# Swapping residues in a minibinder for a FecR domain protein

The target was a FecR protein domain-containing protein from Burkholderiales.

Target sequence: MQRLGCRVKPFGVKMPALSARRLFRTSPAVVLALAASVAAAQSPDIAPDTRAGTFKQVQGEVRLGGGDGRAVQPGEAVRAGERIRTGQDGAASMVLKDGTVMVLGPDSTADLSQYRFDSTTQEGNLLVELLQGSMRVVTGLLARVNPERFKVKTPTAVVGVRGTDFIVEANPRPEPLYYYLRHHWSDDSRLRR

Starting binder sequence: MKKILKNPDTRIIADGVEIWQGEDGILYAKKDDNEITIELKKDAVVELEPENDKILSIKIKAI

A model of the two together, with the target as the first chain:
């Protein structure tokens, strides 16, 4: 039986994260197999393409866009300015035009606020606002050429990148409520029954 | 973790992760070839964990 209140474990070498390795390892291979998909009926833009990348794997509930949002399928474009949400069972991976890979874990909300990459000049920038949840980033060419223009923002911090592979987790909830429930109420009440 | 470093030449090394604060007030964290910068806009706890040999996990919790 699983409980909601233990998602934030404050220690270092935690697990495994058993799923992290599995989830992140298989994405690249699947992405290559999908490159041949036909873009016959997808013409959402008339002006120059604002496409930042493509969803490669989608598990569970994943929605794209503000307001109502729409369900996401592999092969679908992600564009600058869009919000991506994953449900409790959701996860999504996407590959950006510069080769950056982003993987959202469960219960995550991220805004791809800015994305620009010119493959000819290699100039560009990325700003992702991780409002809640977790995101793994494997950097591509944009970060290597423009490290100062690659940022992941959370409600309390801006994370700059000069590395190749990292996970950012944002928890906007103040710990006092969690601490209070742990010390004053039984865990067997309304949340688990 | 809070910003507790007051000397830009001071570094903390734990579990292969090197952490320091530059004169610009920005936190730097490095593990092997992975280097990140963390600029806190509000008080927060920053926890850094190596997930494996290459991945650095960054948890940022509001206070």
């Amino acid at each position: 039986m699983q409980r909601l209140g233990c998602r934030v474990k404050p220690f270092g070498v935690k697990m495994p994260a058993l799923s992290a390795r599995r989830l992140f390892r298989t994405s690249p291979a699947v992405v290559l197999a999908l490159a041949a998909s036909v873009a016959a009926a997808q013409s959402p833009d008339i002006a120059p393409d604002t496409r930042a990348g493509t969803f490669k794997q989608v598990q569970g509930e994943v929605r794209l866009g503000g307001g109502d949002g729409r369900a996401v399928q592999p092969g679908e474009a992600v564009r600058a300015g869009e919000r991506i949400r994953t449900g409790q069972d959701g996860a999504a991976s996407m590959v950006l035009k510069d080769g950056t890979v982003m993987v959202l874990g469960p219960d995550s909300t991220a805004d791809l606020s800015q994305y620009r990459f010119d493959s000819t000049t290699q100039e560009g920038n990325l700003l992702v606002e991780l409002l809640q949840g977790s995101m793994r980033v494997v950097t591509g060419l944009l970060a290597r050429v423009n490290p100062e223009r690659f940022k992941v923002k959370t409600p309390t911090a801006v994370v700059g990148v000069r590395g190749t592979d990292f996970i950012v987790e944002a928890n906007p909830r103040p710990e006092p409520l969690y601490y209070y429930l742990r010390h004053h109420w039984s865990d067997d009440s309304r949340l688990r029954r | 973790m809070k910003k507790i470093l007051k000397n830009p030449d001071t570094r903390i090394i734990a579990d292969g992760v090197e952490i320091w604060q530059g004169e610009d007030g920005i936190l730097y964290a490095k593990k092997d070839d992975n280097e990140i910068t963390i600029e806190l806009k509000k008080d927060a706890v920053v926890e850094l964990e190596p997930e494996n040999d290459k991945i650095l996990s960054i948890k940022i919790k509001a206070i």

All structures and binding effects described here were inferred by computation, and none was measured.

## The binder's C-terminal strands and a nearby loop

I55F+K61E was predicted to weaken binding relative to the starting design, which served as the first template (the best design so far). Both swaps lay in the binder's sixth strand. Neither design could be placed reliably on the target, so no contacts explained the loss, and the swaps were dropped.

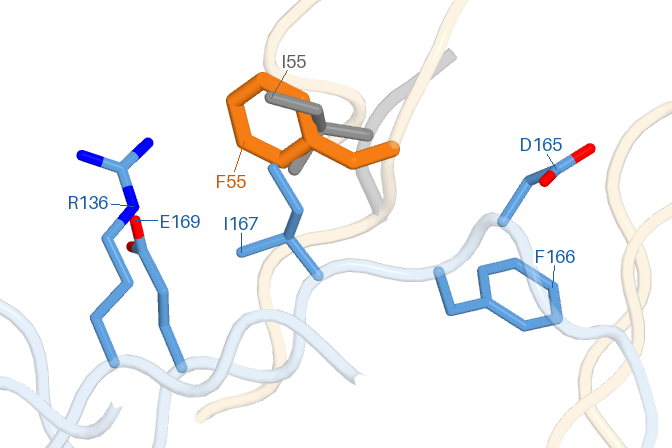
I55F near target Asp165, Phe166 and Ile167, with the old side chain in gray, the new one in orange and target residues in blue. The close-ups each come from a single predicted structure, whose polar contacts are dashed; only those that persist from model to model count as bonds in the text.

K42E+K61S left predicted binding essentially unchanged. It reversed a charge in a binder loop and removed one from the sixth strand, but the binder's placement remained uncertain. The template stayed as it was.

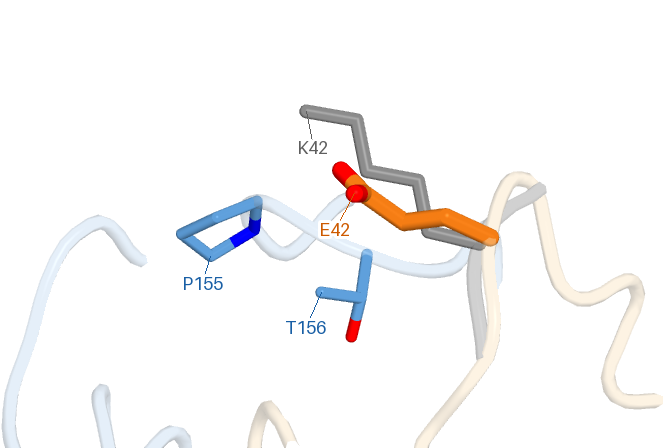
K42E beside target Pro155 and Thr156.

E49M+K59R was predicted to be harmless, though no better. Binder Met49, in the fifth strand, found no consistent partner. Binder Arg59 lay against target Glu169, Pro172 and Tyr178, forming a salt bridge with the glutamate. That plausible charge pair came with no overall gain, and neither swap was kept.

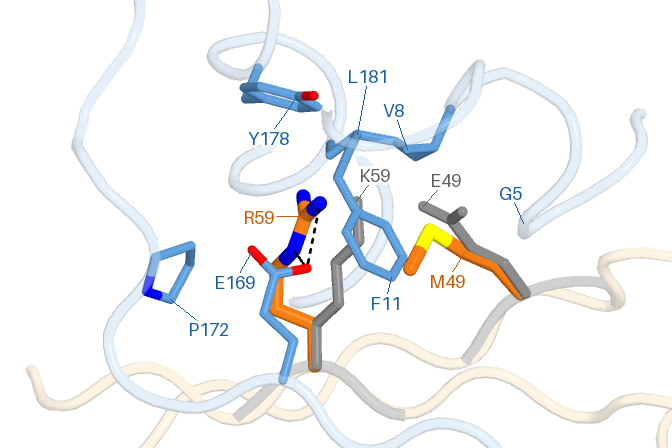
K59R and E49M, with target residues including Phe11, Glu169, Pro172 and Tyr178.

The E47Y+I55T variant was predicted to bind more tightly. Where the template had lacked a dependable placement, binder Tyr47 in the fifth strand now rested on target Tyr180. Binder Thr55 hydrogen-bonded to target Asp165 and fitted against Asp165, Phe166 and Ile167. Threonine favors strands and carries both a hydroxyl and a methyl group, which may suit this partly polar, partly hydrophobic patch. Either swap could have supplied the gain, and both entered the template.

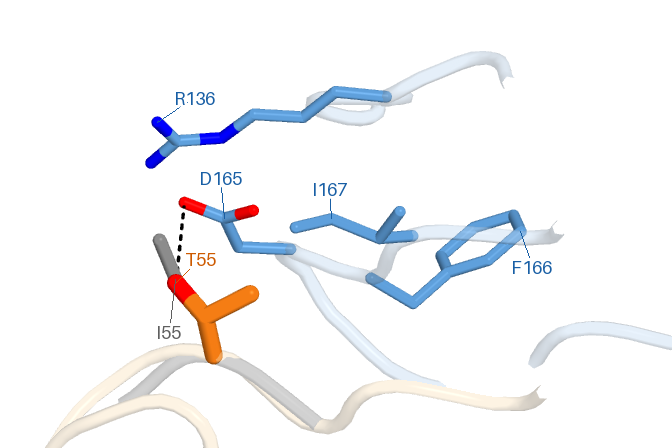
I55T among target Arg136, Asp165, Phe166 and Ile167.

L56V+I58Q was predicted to be very harmful. In the template, binder Leu56 made backbone hydrogen bonds with target Asp165 and Ile167, and binder Ile58 continued the pairing with Ile167 and Glu169 while touching Phe166. The variant no longer docked reliably and was discarded. Polar glutamine may have been a poor neighbor for the target's phenylalanine, although the shorter, branched valine could also have contributed.

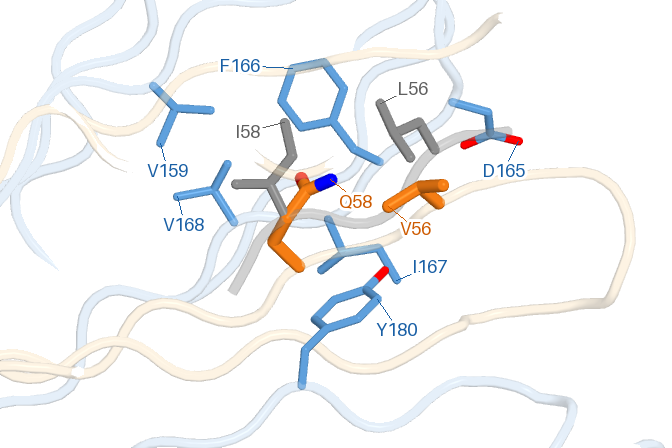
I58Q and L56V near target Val159 and the stretch from Asp165 to Val168.

Predicted binding improved with E51I+S57L. Binder Ser57 had only grazed target Ile167, whereas Leu57 lay against both Ile167 and Glu169 in a shifted pose. In the fifth strand, binder Ile51 touched Ile167 more lightly than Glu51 had. Alternate side chains of a strand point the same way, so a leucine can cover both the target's isoleucine and the hydrocarbon part of its glutamate. This made Leu57 the likelier contributor, without isolating it. Both swaps were carried forward.

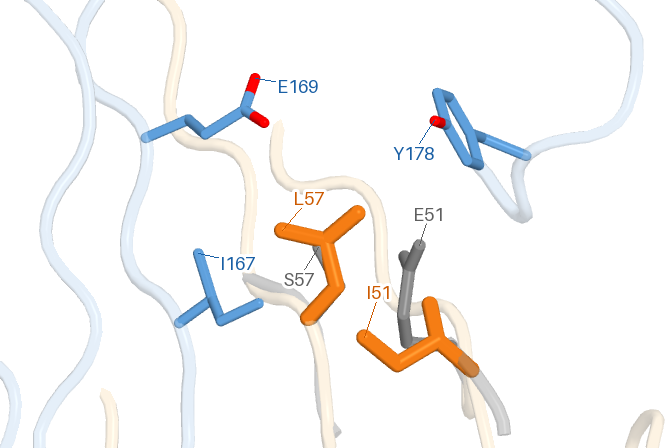
S57L and E51I with target Ile167, Glu169 and Tyr178.

## The binder's fourth strand and adjoining loop

T37A+Y47V was predicted to be harmful. The pose shifted, and binder Ala37 kept the backbone pairing with target Gly160 but lacked the hydroxyl through which Thr37 had also bonded to that glycine's backbone. Binder Val47 lost the contact that tyrosine had made with target Tyr180. Each smaller side chain gave something up, so the cause remained ambiguous, and the template was retained.

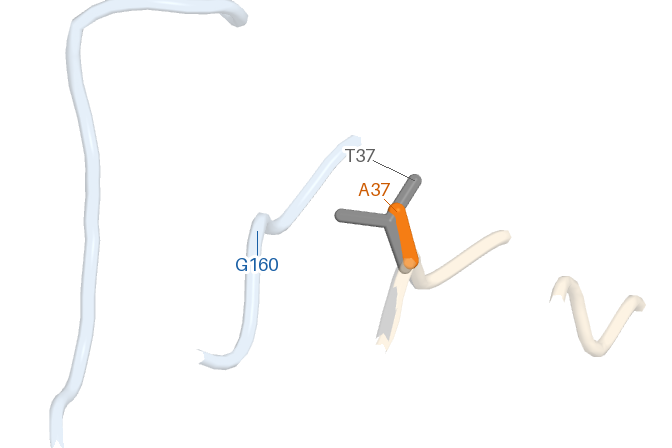
T37A opposite target Gly160.

With A14S+K42G, predicted binding was about the same. Binder position 14, in the first strand, had no lasting target contact before or after. In the loop, Gly42 preserved the backbone hydrogen bond to target Thr156 but lost the packing that Lys42 had provided. The binder also moved, separating its Tyr47 from target Tyr180, which suggested that neither packing contact was essential. The swaps were not adopted.

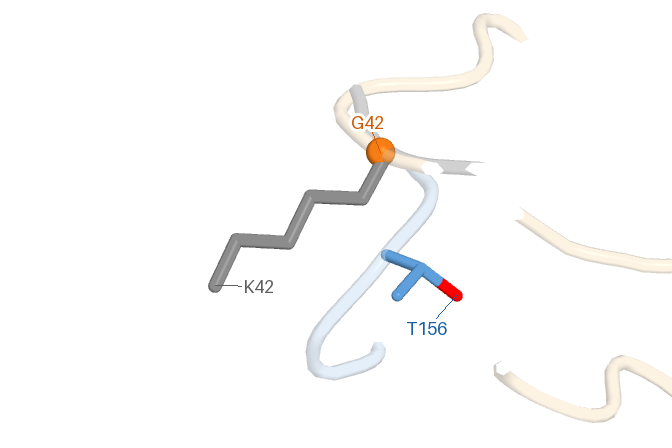
K42G next to target Thr156.

The I4L+I38A variant was predicted to bind more weakly. Binder position 4, in a loop, made no stable target contact in either form. Binder Ile38 had brushed target Ala157 and Val158, while Ala38 brushed only Val158. As the pose changed, binder Asn34 lost its hydrogen bond to the backbone of target Asp165, and binder Ile58 moved from target Phe166 to Val168. Alanine may have supported the fourth strand less well, but such light direct contacts explained little. The variant was set aside.

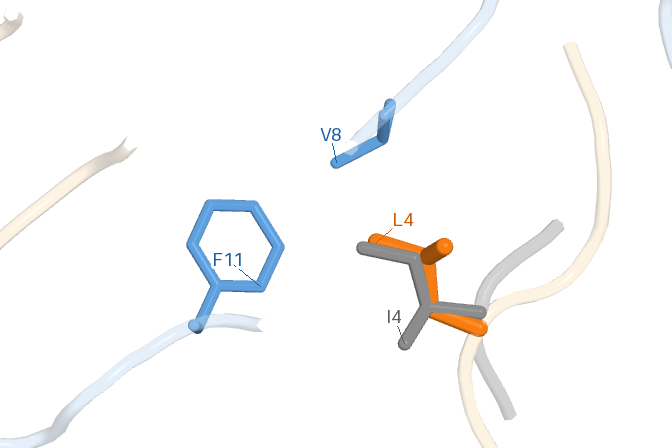
I4L with target Val8 and Phe11.

N34M+T37D was predicted to strengthen binding. Binder Asn34 had hydrogen-bonded to the backbone of target Thr164 and Asp165; Met34 instead settled against Val161 and Gly163. Binder Asp37 kept the backbone pairing with target Gly160 and exchanged threonine's side-chain hydrogen bond for a salt bridge to target Lys151.

In the adjusted pose, binder Ile36, Ile38 and Ile58 gained packing against target Val161, Val159 and Val168, respectively. Binder Glu35 lost a backbone bond to target Gly163, and binder Tyr47 left target Tyr180. The charge pair and added hydrophobic contact plausibly outweighed those losses, though neither swap could be credited alone. Both joined the template.

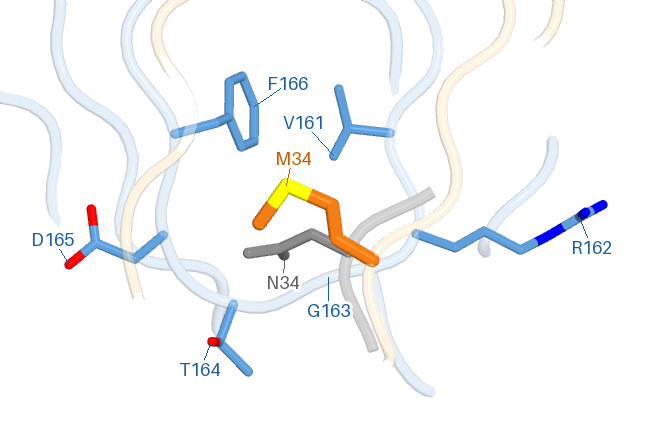
N34M beside the target segment from Val161 to Phe166.

## Along the paired strands

I51Y was predicted to be harmless. By this point binder Ile51 only skimmed target Met1 and Trp185, and with a shift in pose the tyrosine reached Ile167. Binder Thr55 and Leu57 already touched that residue in the template, so further coverage may have added little. Ile51 stayed.

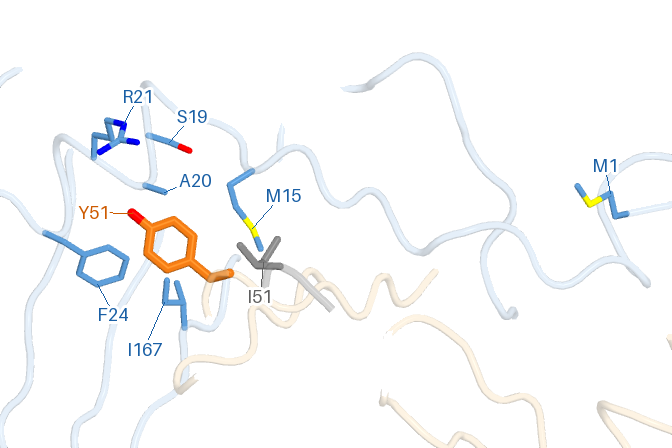
I51Y amid target residues including Met1, Phe24 and Ile167.

E39M+L57K left predicted binding effectively unchanged. Binder Met39 paired with the backbone of target Val158 just as Glu39 had. Binder Lys57 preserved leucine's contacts with target Ile167 and Glu169 and added a salt bridge to the latter, while a change of pose took binder Ala44 off target Thr156. Lysine's long hydrocarbon stem probably stood in for leucine. Neither swap was carried forward.

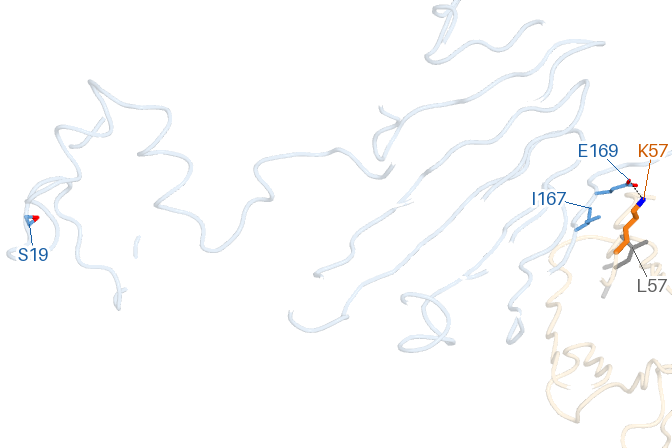
L57K with target Ser19, Ile167 and Glu169.

Predicted binding was sharply reduced by I36D+E39K. Binder Ile36 had rested on target Val161, and binder Glu39 had paired with Val158, but the variant had no trustworthy placement and was rejected. Burying aspartate's charge against a valine would be costly, making that swap the stronger suspect. Position 39 had appeared to tolerate methionine, although a charge reversal there could have behaved differently.

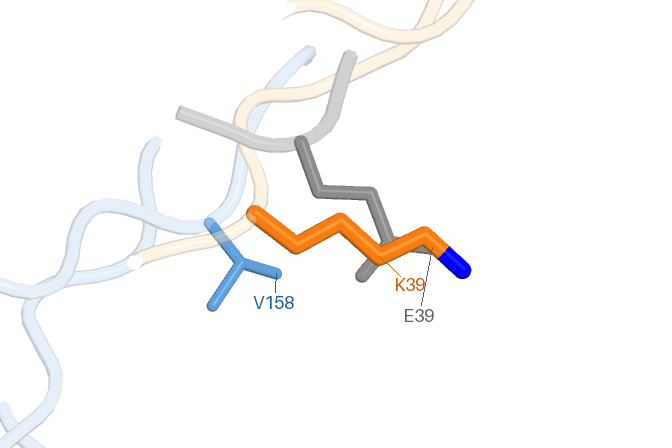
E39K near target Val158, with the variant overlaid on the template's pose.

## The binder's sixth strand

L56F was predicted to be helpful. In the current template, binder Leu56 made backbone hydrogen bonds only with target Ile167, whereas Phe56 paired with Asp165 as well. Neighboring binder Lys54 gained bonds from its backbone to target Thr164 and Asp165. Meanwhile, binder Met34 moved from target Val161 and Gly163 to Thr164, and binder Thr55 left Ile167. The ring itself showed no packing on the target, so it may have acted indirectly, seating the strand for a longer run of backbone pairing. This variant became the template.

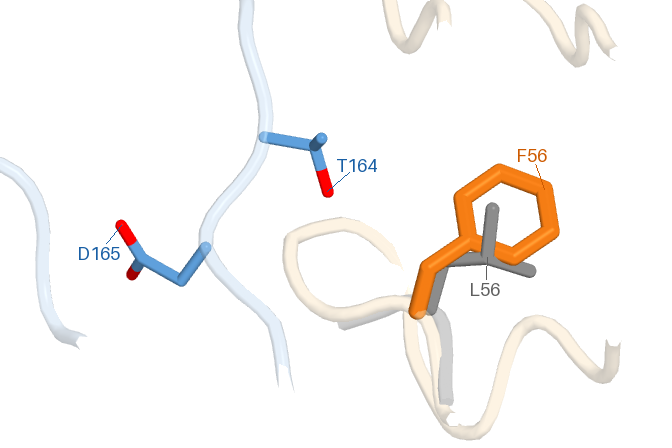
L56F beside target Thr164 and Asp165.

A62K was predicted to weaken binding. Binder Lys62 retained alanine's backbone hydrogen bond to target Asn171 and added contact with Thr156, but the pose shifted and binder Leu57 came away from target Glu169. Accommodating a long, charged side chain near the strand's end may have disturbed the fit further along. Ala62 was kept.

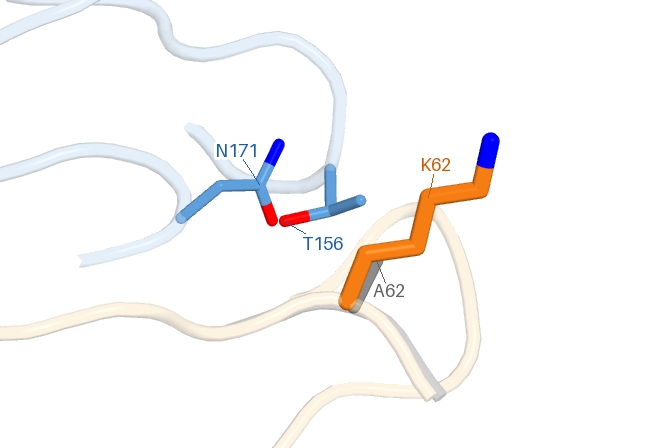
A62K with target Thr156 and Asn171.

The F56L+L57S variant was predicted to bind far more weakly. Both swaps restored starting residues. Binder Leu56 still paired with target Asp165 and Ile167, but Ser57 made only glancing contact with Ile167 and none with Glu169. Binder Lys54 lost its backbone bonds to the target, and binder Met34 slid from target Thr164 to Gly163. Binder Thr55 regained its hydrogen bond to Asp165 and its contact with Ile167, evidently without compensating. Because the drop exceeded the earlier gain from L56F alone, Leu57 probably mattered in its own right. The template stood.

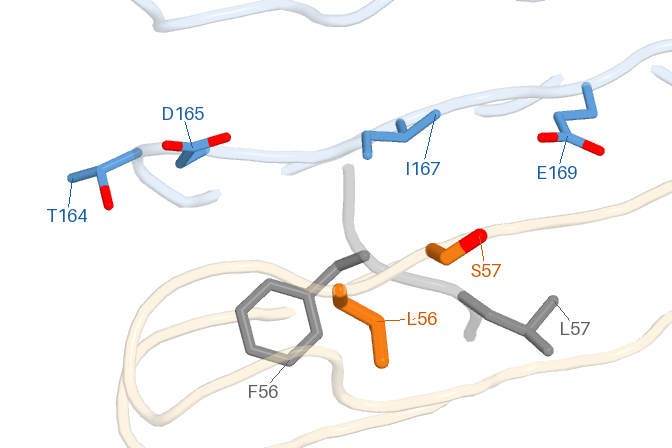
F56L and L57S opposite target Thr164, Asp165, Ile167 and Glu169.

## The interface as a whole

The best design carried N34M+T37D+E47Y+E51I+I55T+L56F+S57L. It had a confidently modelled interface and was predicted to bind far more tightly than the starting design.

Its sequence: MKKILKNPDTRIIADGVEIWQGEDGILYAKKDDMEIDIELKKDAVVYLEPINDKTFLIKIKAI

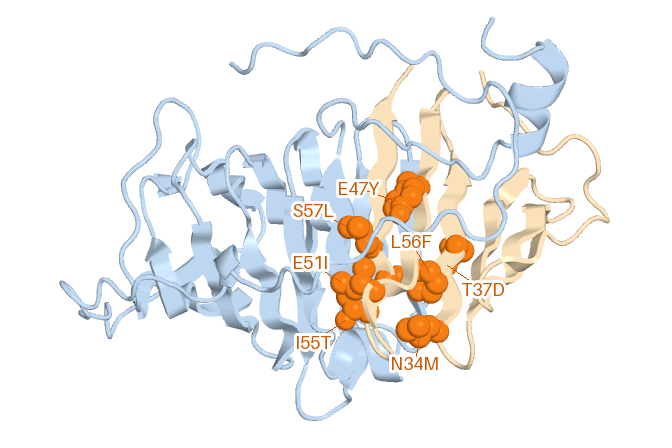
The whole complex, with the target in pale blue, the binder in pale orange and side chains that differ from the start as orange spheres.

The predictions favored a binder that paired backbone to backbone along two target segments. The binder's fourth strand and following loop ran beside target Thr156 to Arg162, and its sixth strand and preceding loop ran beside Thr164 to Asn171.

On the fourth strand, the favored combination had methionine at 34, hydrophobic isoleucines at 36 and 38, and an aspartate at 37 within reach of target Lys151. On the sixth, it had a small, partly polar threonine at 55, phenylalanine at 56, and enough hydrocarbon at 57 to span target Ile167 and Glu169, as leucine or lysine did. Hydrophobic Ile58 met target Phe166 and Val168, and alanine was preferred to lysine at 62. Binder positions 42 and 51 appeared more permissive. Many of these preferences came from paired swaps and remained tentative individually.

The predictions argued most strongly against variants that put a charged or polar side chain at binder position 36 or 58, or that shrank positions 56 and 57 together. Added contacts alone were not enough: the favored side chains were those that appeared to support the pairing of the strands.